Scientist: The binder, an antibody Fv, covers a patch of the target where two helical stretches meet the loops around them. Lysines and arginines dominate it, with one glutamate and some small or greasy residues between. The target is UPF0235 protein E6I44_11725, from a Chloroflexota bacterium.
Target: MLALRRDGERVTFTIRVTSRAAANSVGGERDGALLVRVSAPPVEGKANRAVIVLLAEALGLPKSAVRVERGTTARTKRVSVPRDAEAALQRLTK
Starting binder, heavy then light chain: VH: EVQLVQSGGDLVQPGGSLRLSCAVSGFTSRNNTGTWVRQAPGRGLEWVSLIYYGGGTHYADSVKGRFTISRDNSKNTLYLQMNSLRVEDTAVYYCARSYYGGYGGSYLEYWGQGTLVTVSS VL: DIQMTQSPSALSASVGDRVTITCQASQDIQDDVNWYQQKPGKAPKLLIYDASNLHTGVPSRFSGGGSGTDFTFTISSLQPEDIATYYCHQNYDFPWTFGQGTKVELK

Structure prediction before any mutation:
């Protein structure tokens, strides 16, 4: 189950990122975090850009609506999206 | 080589309808974003609409409610249904495809040749 | 809506000159700016993506820079084949918007 924090007009959640993957993908959940795979290298700016683009596409959002709030590690990041995207976000965990 | 081949441009009267098509050859359509951009005669570029591979759509305010973007992934084809056409919709319409966003952004990498739509009495 | 203000709207330069075009966004758009070249009667062609990355096959005399609100596009040594109109484009938020274009001509 994805751990969500609802804060006004946004929801915040944790993602777990695998860099240098064979293909970009998003889906599934582990330990309350959404699983994200990107082919981009684990360089901070490039990985974050790839994550934002992938999530925007998967959720049907503009890039501006996806924010990386904290990158506590290269693999674990806090992300927020508009609250009305919550249903689409929950569908990605399956 | 990726090629985008457009069709469906025509001369129509105000209030009329047209359907533009943009067929892609040279690669699979997996995880790509379809876009329409228009250019009125002697003017700059104006974004019209976008459709993600999964079907999410966005529209410029000037066309919202009148234009519908769609895609047929089995035919690698992007469509723009234009209804209630106005004189100010007169432009060359370009389809464009993004190398799907995840490697370097959703920039407009592949462009069709453009098709002229003229809306005039 | 994010307005992209491009300067200048036209310029004349000689072969070999350094050409600089600027684009200012009405809000912070990080590095979400792309640059296109369009020759008369042709579709636009991508040159620079994500502010500073050269698209495959684009000559190295083209470059881009900036972040946030202020972006630049540079041709280090103008060639005759670079005569075209150049557009900046933001893909940060919808509606996606272009600058009004810069027409580059030979002096």
């Amino acid at each position: 189950m994805l751990a969500l924090r609802r804060d006004g007009e946004r929801v915040t959640f944790t993602i777990r990122v695998t860099s240098r993957a064979a293909a970009n993908s998003v889906g599934g959940e582990r330990d309350g975090a959404l699983l994200v795979r990107v082919s981009a290298p684990p360089v901070e700016g490039k990985a974050n850009r790839a994550v934002i683009v992938l999530l925007a596409e998967a959720l049907g959002l503009p890039k501006s609506a996806v924010r990386v709030e904290r990158g506590t590690t290269a693999r674990t990041k806090r992300v927020s999206v508009p609250r009305d995207a919550e249903a689409a976000l929950q569908r990605l965990t399956k | 080589e990726v090629q985008l081949v457009q069709s469906g441009g025509d001369l129509v009267q105000p209030g009329g309808s047209l359907r533009l098509s943009c067929a892609v050859s040279g690669f699979t359509s997996r995880n790509n974003t379809g876009t329409w951009v228009r250019q009125a005669p002697g003017r700059g570029l104006e974004w019209v609409s976008l459709i993600y591979y999964g079907g999410g759509t966005h529209y410029a305010d000037s066309v919202k409610g009148r234009f519908t973007i769609s895609r047929d992934n089995s035919k690698n084809t992007l469509y723009l249904q234009m209804n209630s056409l106005r004189v100010e919709d007169t432009a060359v319409y370009y389809c464009a495809r993004s190398y799907y966003g995840g490697y370097g952004g959703s920039y407009l990498e592949y462009w069709g040749q453009g098709t002229l739509v003229t809306v005039s009495s | 809506d994010i307005q992209m203000t491009q300067s200048p709207s036209a310029l004349s330069a000689s072969v070999g000159d350094r050409v600089t075009i600027t684009c200012q966004a009405s809000q912070d758009i990080q590095d979400d700016v792309n640059w296109y070249q369009q020759k008369p009667g042709k579709a636009p062609k991508l040159l620079i993506y994500d502010a500073s990355n050269l698209h495959t096959g684009v000559p190295s005399r083209f470059s881009g820079g900036g972040s946030g609100t202020d972006f630049t596009f540079t041709i280090s040594s103008l060639q005759p084949e670079d005569i075209a109109t150049y557009y900046c484009h933001q893909n940060y938020d919808f509606p996606w918007t272009f600058g009004q274009g810069t027409k580059v001509e030979l002096k």
What holds the two together at the start?

Colleague: On the heavy chain, H:Tyr52 lies against the target's Glu57 and Gly60 and hydrogen-bonds to the backbone of Leu61. H:His58 bonds to the backbone of Gly60, and H:Tyr100 rests on Asn24. On the light chain, L:Asp31 pairs with Arg49 and L:Asp32 with Lys63, L:Tyr92 and L:Asp93 hold Ser64, and L:Phe94 covers Pro62. Numbers run straight along each chain, not by an antibody scheme. The structures and the binding outcomes alike are computer estimates; none of this has been measured.

Scientist: Take H:G56A first. H:Gly56, in CDR-H2, has no lasting contact with the target. What is the swap predicted to do to affinity?

Colleague: Raise it, so H:Ala56 joins the working design. The new methyl group only grazes the target's Gly60, so contacts hardly explain the gain. Alanine is less flexible than glycine, which may steady the loop.

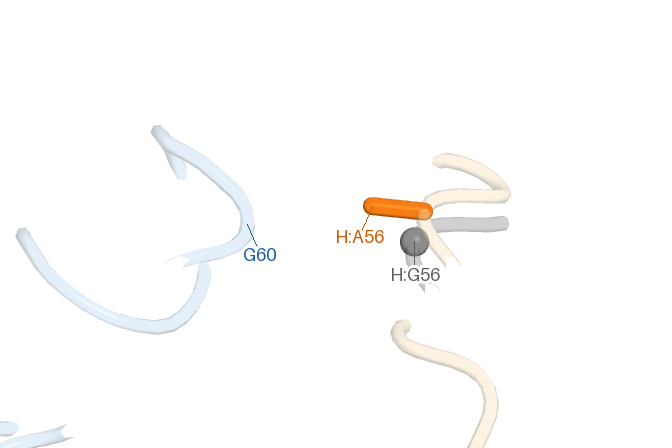
Close-up of H:G56A near the target's Gly60, with the old side chain in gray, the new one in orange and the target in blue. In every panel, a dashed line is a polar contact in that particular model; the text goes by what most predictions agree on, which may be fewer bonds.

Scientist: Next, L:Y92N in CDR-L3. L:Tyr92 pairs backbone to backbone with the target's Ser64 and lies against it. Better binder, worse binder, or equivalent?

Colleague: Equivalent, by prediction, so the working design keeps its tyrosine. L:Asn92 still pairs through its backbone, now with both Lys63 and Ser64, and L:Asp50 gains a salt bridge with Arg49. The main link here probably depends little on the side chain.

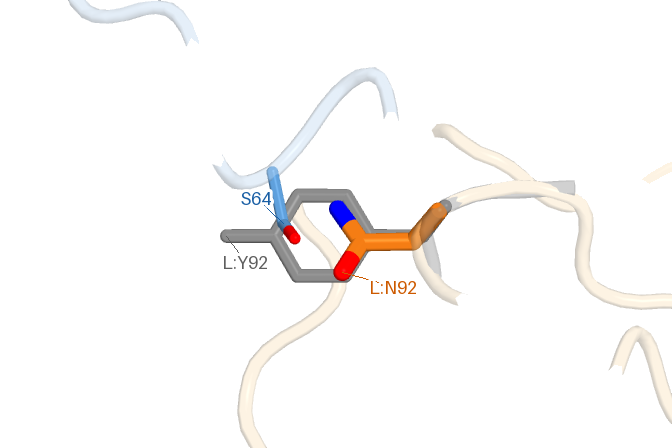
Close-up of L:Y92N beside the target's Ser64.

Scientist: Now H:Y103Q, in CDR-H3, where H:Tyr103 rests on the target's Ala40 and Pro41. Is predicted binding increased, decreased, or unchanged?

Colleague: Unchanged, and the swap is not kept. H:Gln103 still touches Ala40 but leaves Pro41. The aromatic ring seems to add little at this edge.

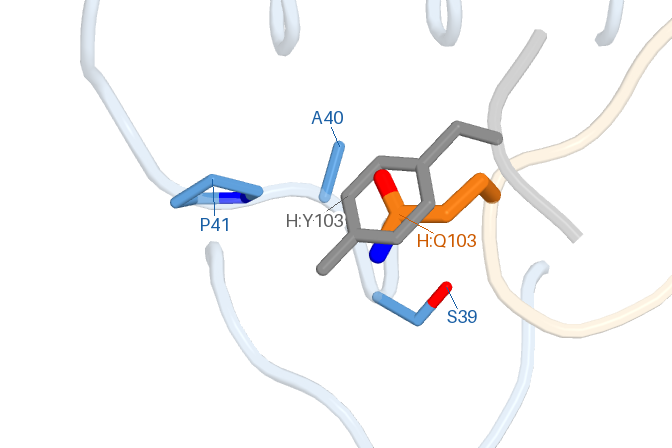
Close-up of H:Y103Q by the target's Ser39, Ala40 and Pro41.

Scientist: The next mutant carries three swaps: H:S106T in CDR-H3, L:V33A in CDR-L1 and L:N91D in CDR-L3. H:Ser106 and L:Asn91 only skim the target's Lys63, and L:Val33 has no lasting contact. What happens to affinity?

Colleague: It is predicted to rise, and all three swaps go into the working design. H:Thr106 now hydrogen-bonds to Lys63 and L:Asp91 forms a salt bridge with it, while L:Ala33 still touches nothing. Around Arg49, L:Asp32 and L:Asp50 take over from L:Asp31. More negative charge beside a lysine plausibly helps, but the three swaps came together, so none can claim the gain.

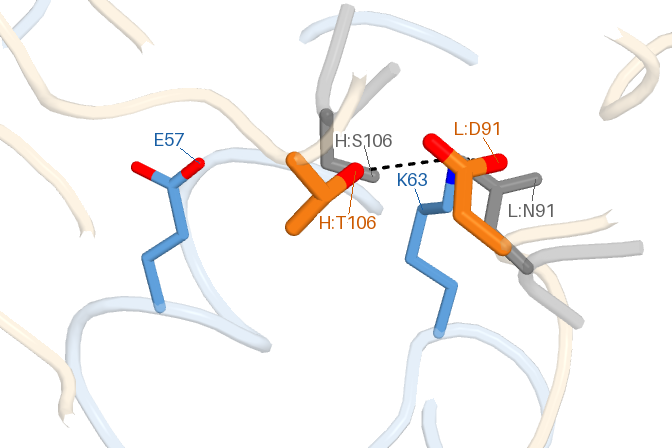
Close-up of H:S106T and L:N91D around the target's Glu57 and Lys63.

Scientist: Back to CDR-H2 with H:G54S. H:Gly54 makes no steady contact. How does this mutant rate?

Colleague: As an equivalent binder, in the prediction; the glycine stays. H:Ser54 does gain a hydrogen bond to the backbone of the target's Glu57. That bond may merely replace one with water, which would leave little net benefit.

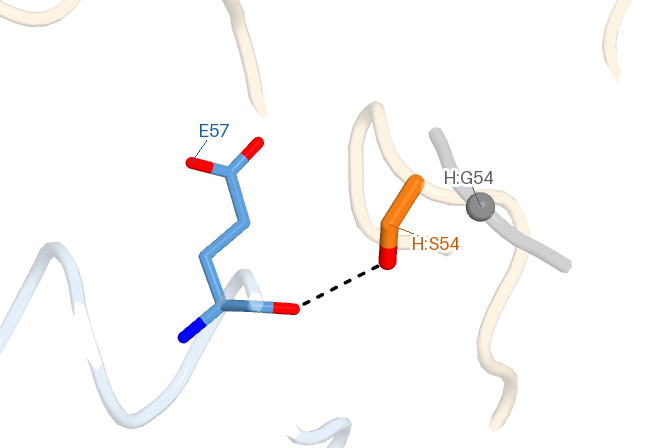
Close-up of H:G54S near the target's Glu57.

Scientist: L:Q30R is in CDR-L1, and L:Gln30 has no steady partner on the target. How would you classify its effect on binding?

Colleague: Increased, by prediction, and L:Arg30 enters the working design. It hydrogen-bonds to the backbone of the target's Lys63 and Val66, probably because arginine is longer and has more polar groups to offer. L:Asp31 also regains its salt bridge with Arg49, H:Tyr52 reaches Ala56, and H:Gly102 pairs backbone to backbone with Ala40.

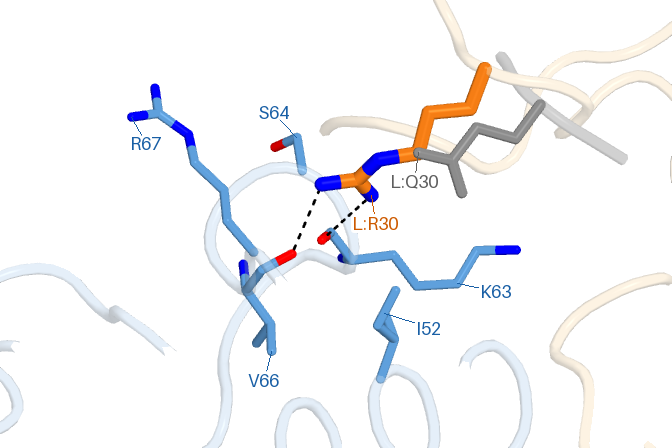
Close-up of L:Q30R among the target's Ile52, Lys63, Ser64, Val66 and Arg67.

Scientist: What does L:D31N do to predicted affinity? L:Asp31, in CDR-L1, holds that salt bridge with the target's Arg49.

Colleague: Nothing meaningful; affinity is expected to hold steady, and the aspartate stays. Neutral L:Asn31 cannot form the salt bridge and just brushes Arg49, and H:Tyr103 lets go of Ala40. L:Asp50 also sits against Arg49, so its charge may cover for the loss.

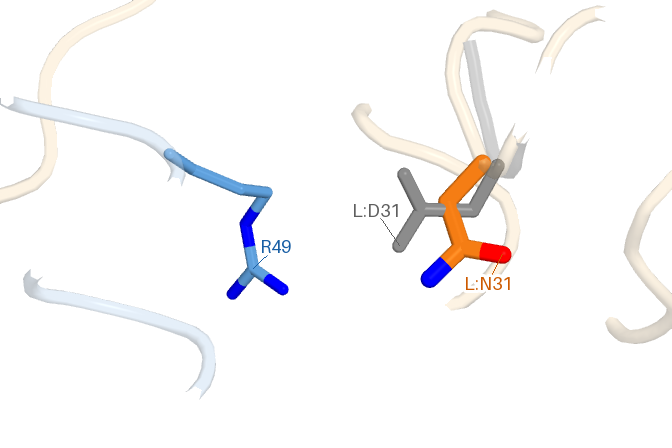
Close-up of L:D31N facing the target's Arg49.

Scientist: Another set of three, all on the light chain: L:D32Q, L:Y92N and L:F94I. L:Asp32 is bridged to the target's Lys63, L:Tyr92 holds Ser64 and L:Phe94 covers Pro62. Better, worse, or equivalent?

Colleague: A worse binder, by prediction, so the working design stands. L:Gln32 keeps only a hydrogen bond to Lys63, while L:Asn92 and L:Ile94 hold their old partners. Elsewhere, H:Tyr52 leaves Ala56, H:Gly102 loses Ala40, and L:Asp91 sits less closely on Lys63. Losing a negative charge beside the lysine is a likely factor, though the set doesn't isolate it.

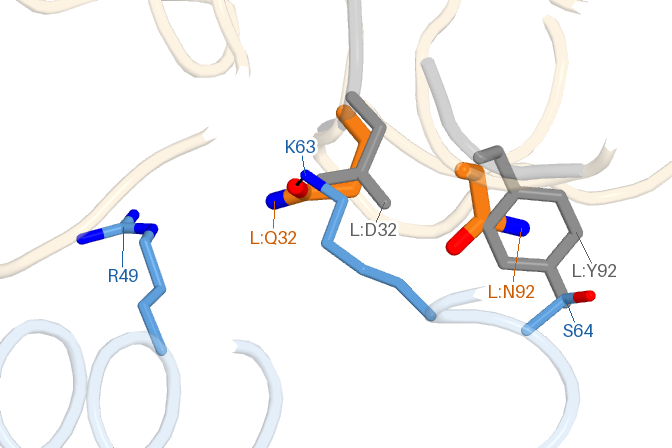
Close-up of L:Y92N and L:D32Q by the target's Arg49, Lys63 and Ser64.

Scientist: Then H:Y52S, H:Y100P and L:Y92F together. H:Tyr52 spans the target's Ala56, Glu57 and Gly60 and bonds to the backbone of Leu61. H:Tyr100 now covers Asn24, Val53 and Leu54 and bonds to Leu54's backbone. L:Tyr92 is still on Ser64. Is binding increased, decreased, or unchanged?

Colleague: Decreased, and by a large margin, in the prediction; none of the three is kept. H:Ser52 only skims Glu57 and Gly60, and H:Pro100 touches nothing steadily. L:Phe92 keeps its backbone pairing and its contact with Ser64. The binder also loses H:Gly102 to Ala40, H:Tyr103 to Pro41 and some of L:Asp91's hold on Lys63. Two large aromatic side chains disappear at once, which probably matters, but their shares can't be separated.

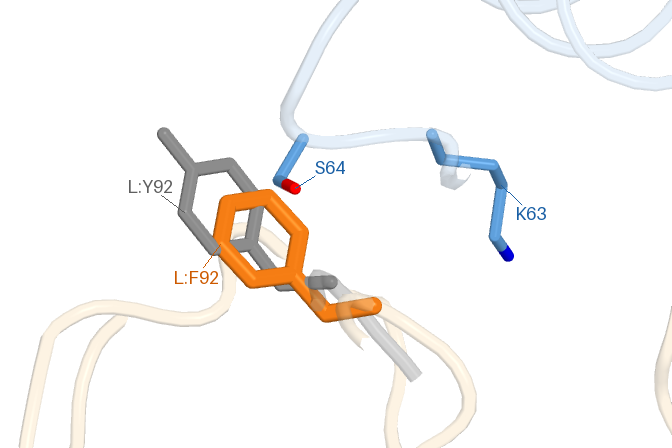
Close-up of L:Y92F beside the target's Lys63 and Ser64.

Scientist: H:Y100R changes one of those tyrosines alone, the CDR-H3 residue on Asn24, Val53 and Leu54. What does it do to affinity?

Colleague: Nothing meaningful, by prediction, and the tyrosine remains. Yet H:Arg100 has no lasting contact, and H:Tyr103 comes off Ala40. The contacts don't explain why so much can go at so little predicted cost.

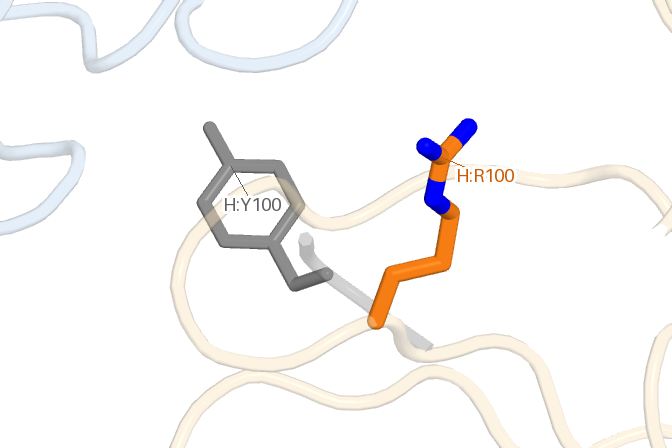
Close-up of H:Y100R, with the old binder laid onto the new pose and no target residue close enough to be drawn.

Scientist: Evaluate L:D32K. It reverses the charge of the CDR-L1 aspartate that bridges to the target's Lys63.

Colleague: A far worse binder, by prediction, and it is dropped. The model can't settle on a reliable arrangement for this mutant, so its new contacts can't be read. Two lysines facing each other would be expected to repel.

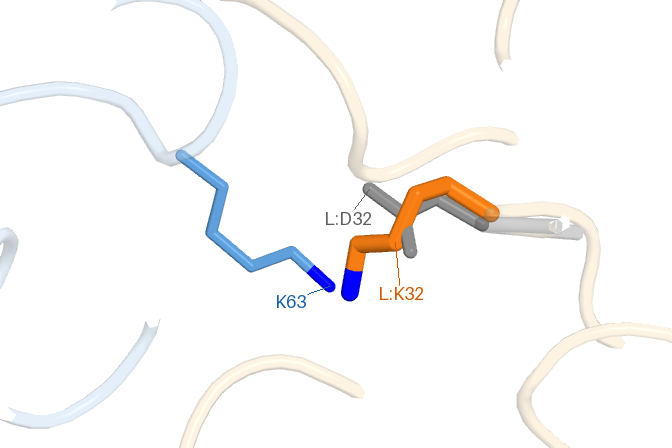
Close-up of L:D32K near the target's Lys63, with the variant laid onto the earlier design's pose.

Scientist: L:D93R also turns an acid into a base, this time in CDR-L3. L:Asp93 lies against the target's Ser64 and hydrogen-bonds to it. How is the effect classified?

Colleague: Decreased, in the prediction, so L:Asp93 stays. L:Arg93 still rests on Ser64 but loses the hydrogen bond, while L:Tyr92 adds one from its backbone. H:Tyr52 drops Ala56 and H:Gly102 drops Ala40. A positive side chain is probably a poor fit on a surface already this positive.

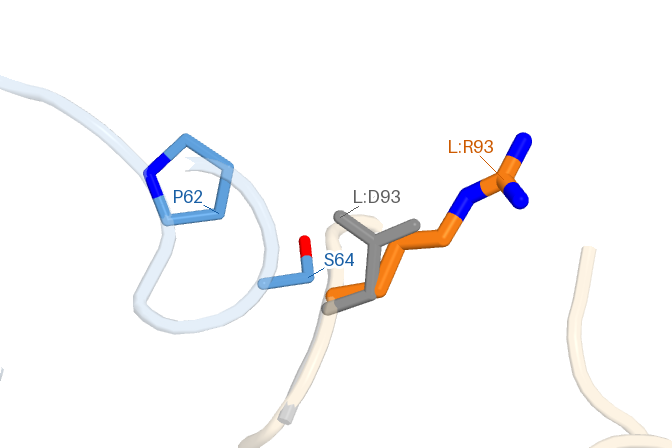
Close-up of L:D93R by the target's Pro62 and Ser64.

Scientist: H:Y53W is in CDR-H2. H:Tyr53 hydrogen-bonds to the target's Glu57 through its own backbone. Does affinity move?

Colleague: It is predicted to hold steady, and the working design is unchanged. H:Trp53 makes the same backbone bond, and H:Gly101 gains one to Ser39. Since the backbone does the work, side-chain identity may matter little.

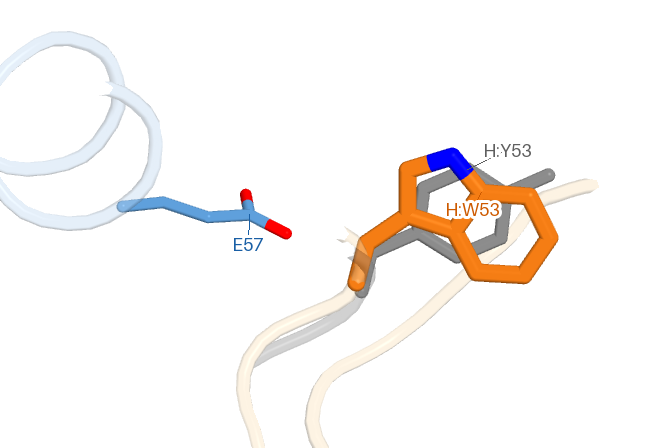
Close-up of H:Y53W near the target's Glu57.

Scientist: H:Y103R returns to CDR-H3. In the working design H:Tyr103 touches the target's Ala40, Pro41 and Lys46. Better, worse, or equivalent?

Colleague: Equivalent, by prediction, and not adopted. H:Arg103 has no steady contact, as might be expected of a positive side chain near Lys46. H:Gly102 trades its pairing with Ala40 for a backbone bond to Ser39.

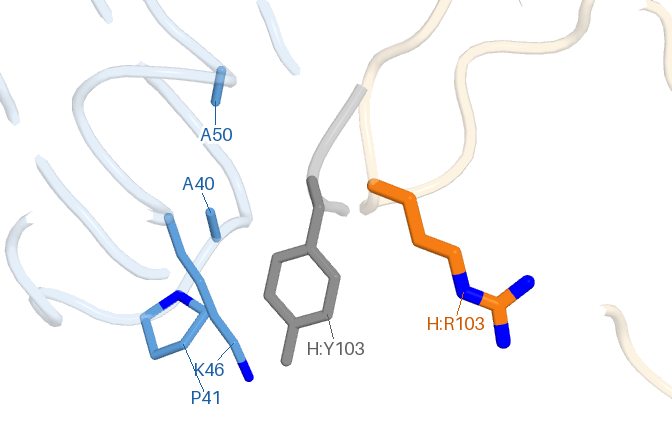
Close-up of H:Y103R around the target's Ala40, Pro41, Lys46 and Ala50.

Scientist: Three swaps again: H:Y53N, L:R30W and L:D50E. H:Tyr53 has its backbone bond to the target's Glu57, L:Arg30 holds the backbone of Lys63 and Val66, and L:Asp50, in CDR-L2, rests on Arg49. What is the effect on binding?

Colleague: Decreased, by a wide margin, in the prediction; the working design stands. H:Asn53 only skims Glu57 and L:Trp30 finds no steady partner, though L:Glu50 stays on Arg49 and adds a salt bridge. H:Tyr100 leaves Val53, and H:Tyr103 leaves Ala40 and Pro41. Tryptophan can't replace arginine's several hydrogen bonds, a plausible part of the loss, but the set doesn't prove it.

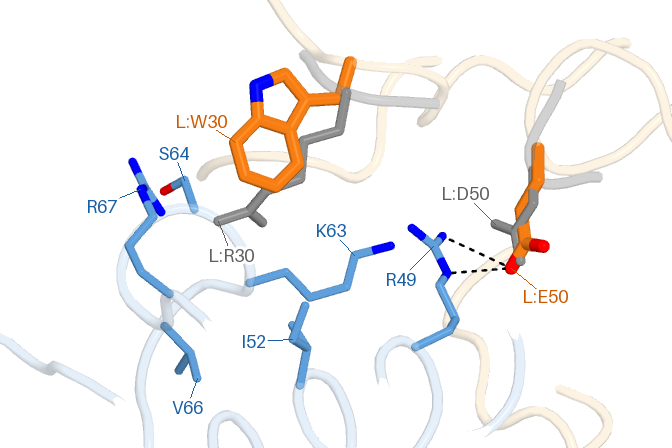
Close-up of L:R30W and L:D50E among the target's Arg49, Ile52, Lys63, Ser64, Val66 and Arg67.

Scientist: H:Y53L takes that CDR-H2 tyrosine, with its backbone bond to Glu57, to a greasy side chain. What does it do to affinity?

Colleague: Nothing meaningful is predicted, and the tyrosine stays. H:Leu53 merely skims Glu57, so even the backbone bond appears dispensable.

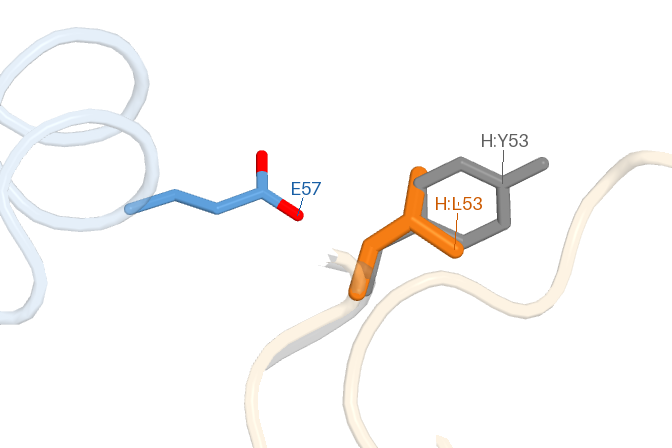
Close-up of H:Y53L near the target's Glu57.

Scientist: Now H:Y103F, L:R30W and L:D93S in one mutant. H:Tyr103 is on the target's Ala40, Pro41 and Lys46, L:Arg30 on the backbone of Lys63 and Val66, and L:Asp93 on Ser64. How does it rate?

Colleague: As a far worse binder, by prediction, so nothing carries forward. H:Phe103 has no lasting contact, L:Trp30 moves onto Ile52, and L:Ser93 keeps its hydrogen bond to Ser64, where L:Tyr92 adds another from its backbone. H:Tyr52 loses Ala56 and H:Gly102 loses Ala40. Losing arginine's hydrogen bonds may again contribute, but the set can't show how much.

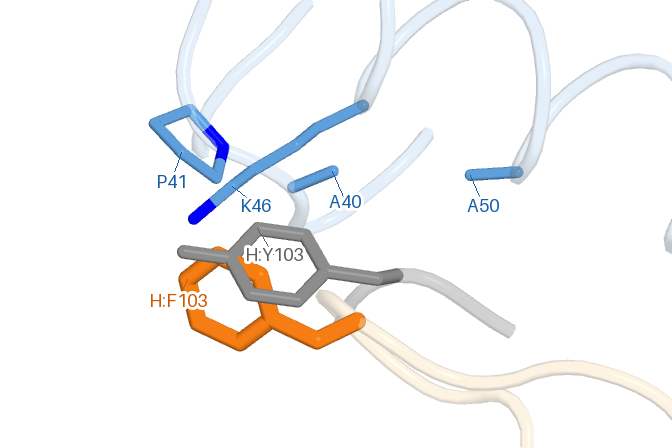
Close-up of H:Y103F around the target's Ala40, Pro41, Lys46 and Ala50.

Scientist: And H:Y103F by itself, starting from the same contacts with Ala40, Pro41 and Lys46?

Colleague: Binding is predicted to be unchanged, and the tyrosine stays. H:Phe103 shifts onto Asn24, Val53 and Leu54, a greasier spot that suits a ring without a hydroxyl. H:Thr106 also settles on Lys63, while H:Tyr52 leaves Ala56 and H:Gly102 leaves Ala40. So this swap alone doesn't account for the triple mutant's large predicted loss.

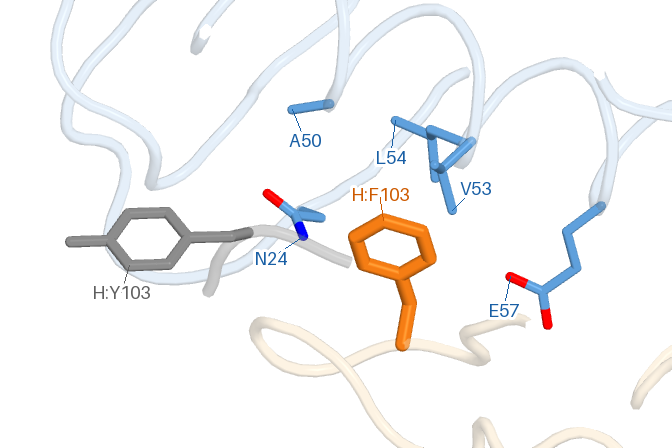
Close-up of H:Y103F by the target's Asn24, Ala50, Val53, Leu54 and Glu57, with the old binder laid onto the new pose.

Scientist: Which design comes out best overall?

Colleague: The working design with H:G56A, H:S106T, L:V33A, L:N91D and L:Q30R. It is predicted to bind far better than the start.
Best design, heavy then light chain: VH: EVQLVQSGGDLVQPGGSLRLSCAVSGFTSRNNTGTWVRQAPGRGLEWVSLIYYGGATHYADSVKGRFTISRDNSKNTLYLQMNSLRVEDTAVYYCARSYYGGYGGTYLEYWGQGTLVTVSS VL: DIQMTQSPSALSASVGDRVTITCQASQDIRDDANWYQQKPGKAPKLLIYDASNLHTGVPSRFSGGGSGTDFTFTISSLQPEDIATYYCHQDYDFPWTFGQGTKVELK

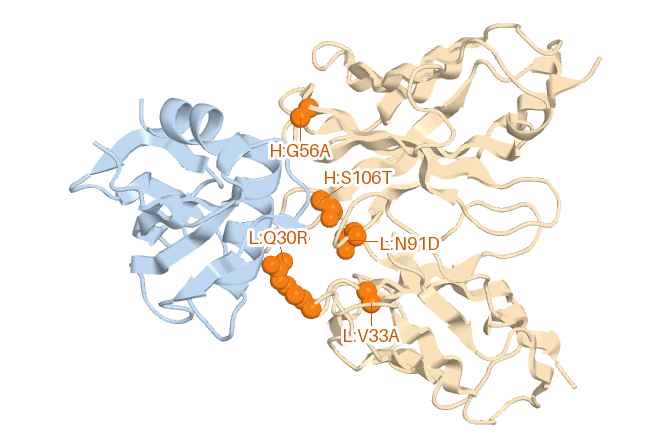
The whole final complex, with the target in pale blue, the binder in pale orange and the side chains that differ from the start as orange spheres.

Scientist: So what does this target want from a binder?

Colleague: Above all, the predictions favor negative charge facing Lys63. L:32 should be an acid: lysine there is far worse by itself, and glutamine appears in a worse set. Aspartate at L:91 fits the same idea, though it arrived with two other swaps. At L:30 they favor a long arginine that reaches the backbone of Lys63 and Val66; tryptophan there appears in two far worse sets, never alone. At L:93, keep aspartate on Ser64 and avoid arginine.

On the heavy chain, alanine at H:56 is favored. Tyrosine at H:52 looks worth keeping for its broad contact around Glu57 and Gly60, but it was replaced only alongside other swaps. H:53, H:100 and H:103 each tolerate quite different side chains when changed alone, as L:31 does asparagine, so a contact in the model doesn't by itself mark a position as critical. What to avoid most clearly is new positive charge on the light chain opposite Lys63 and Ser64, except at L:30, where arginine finds backbone to bond with.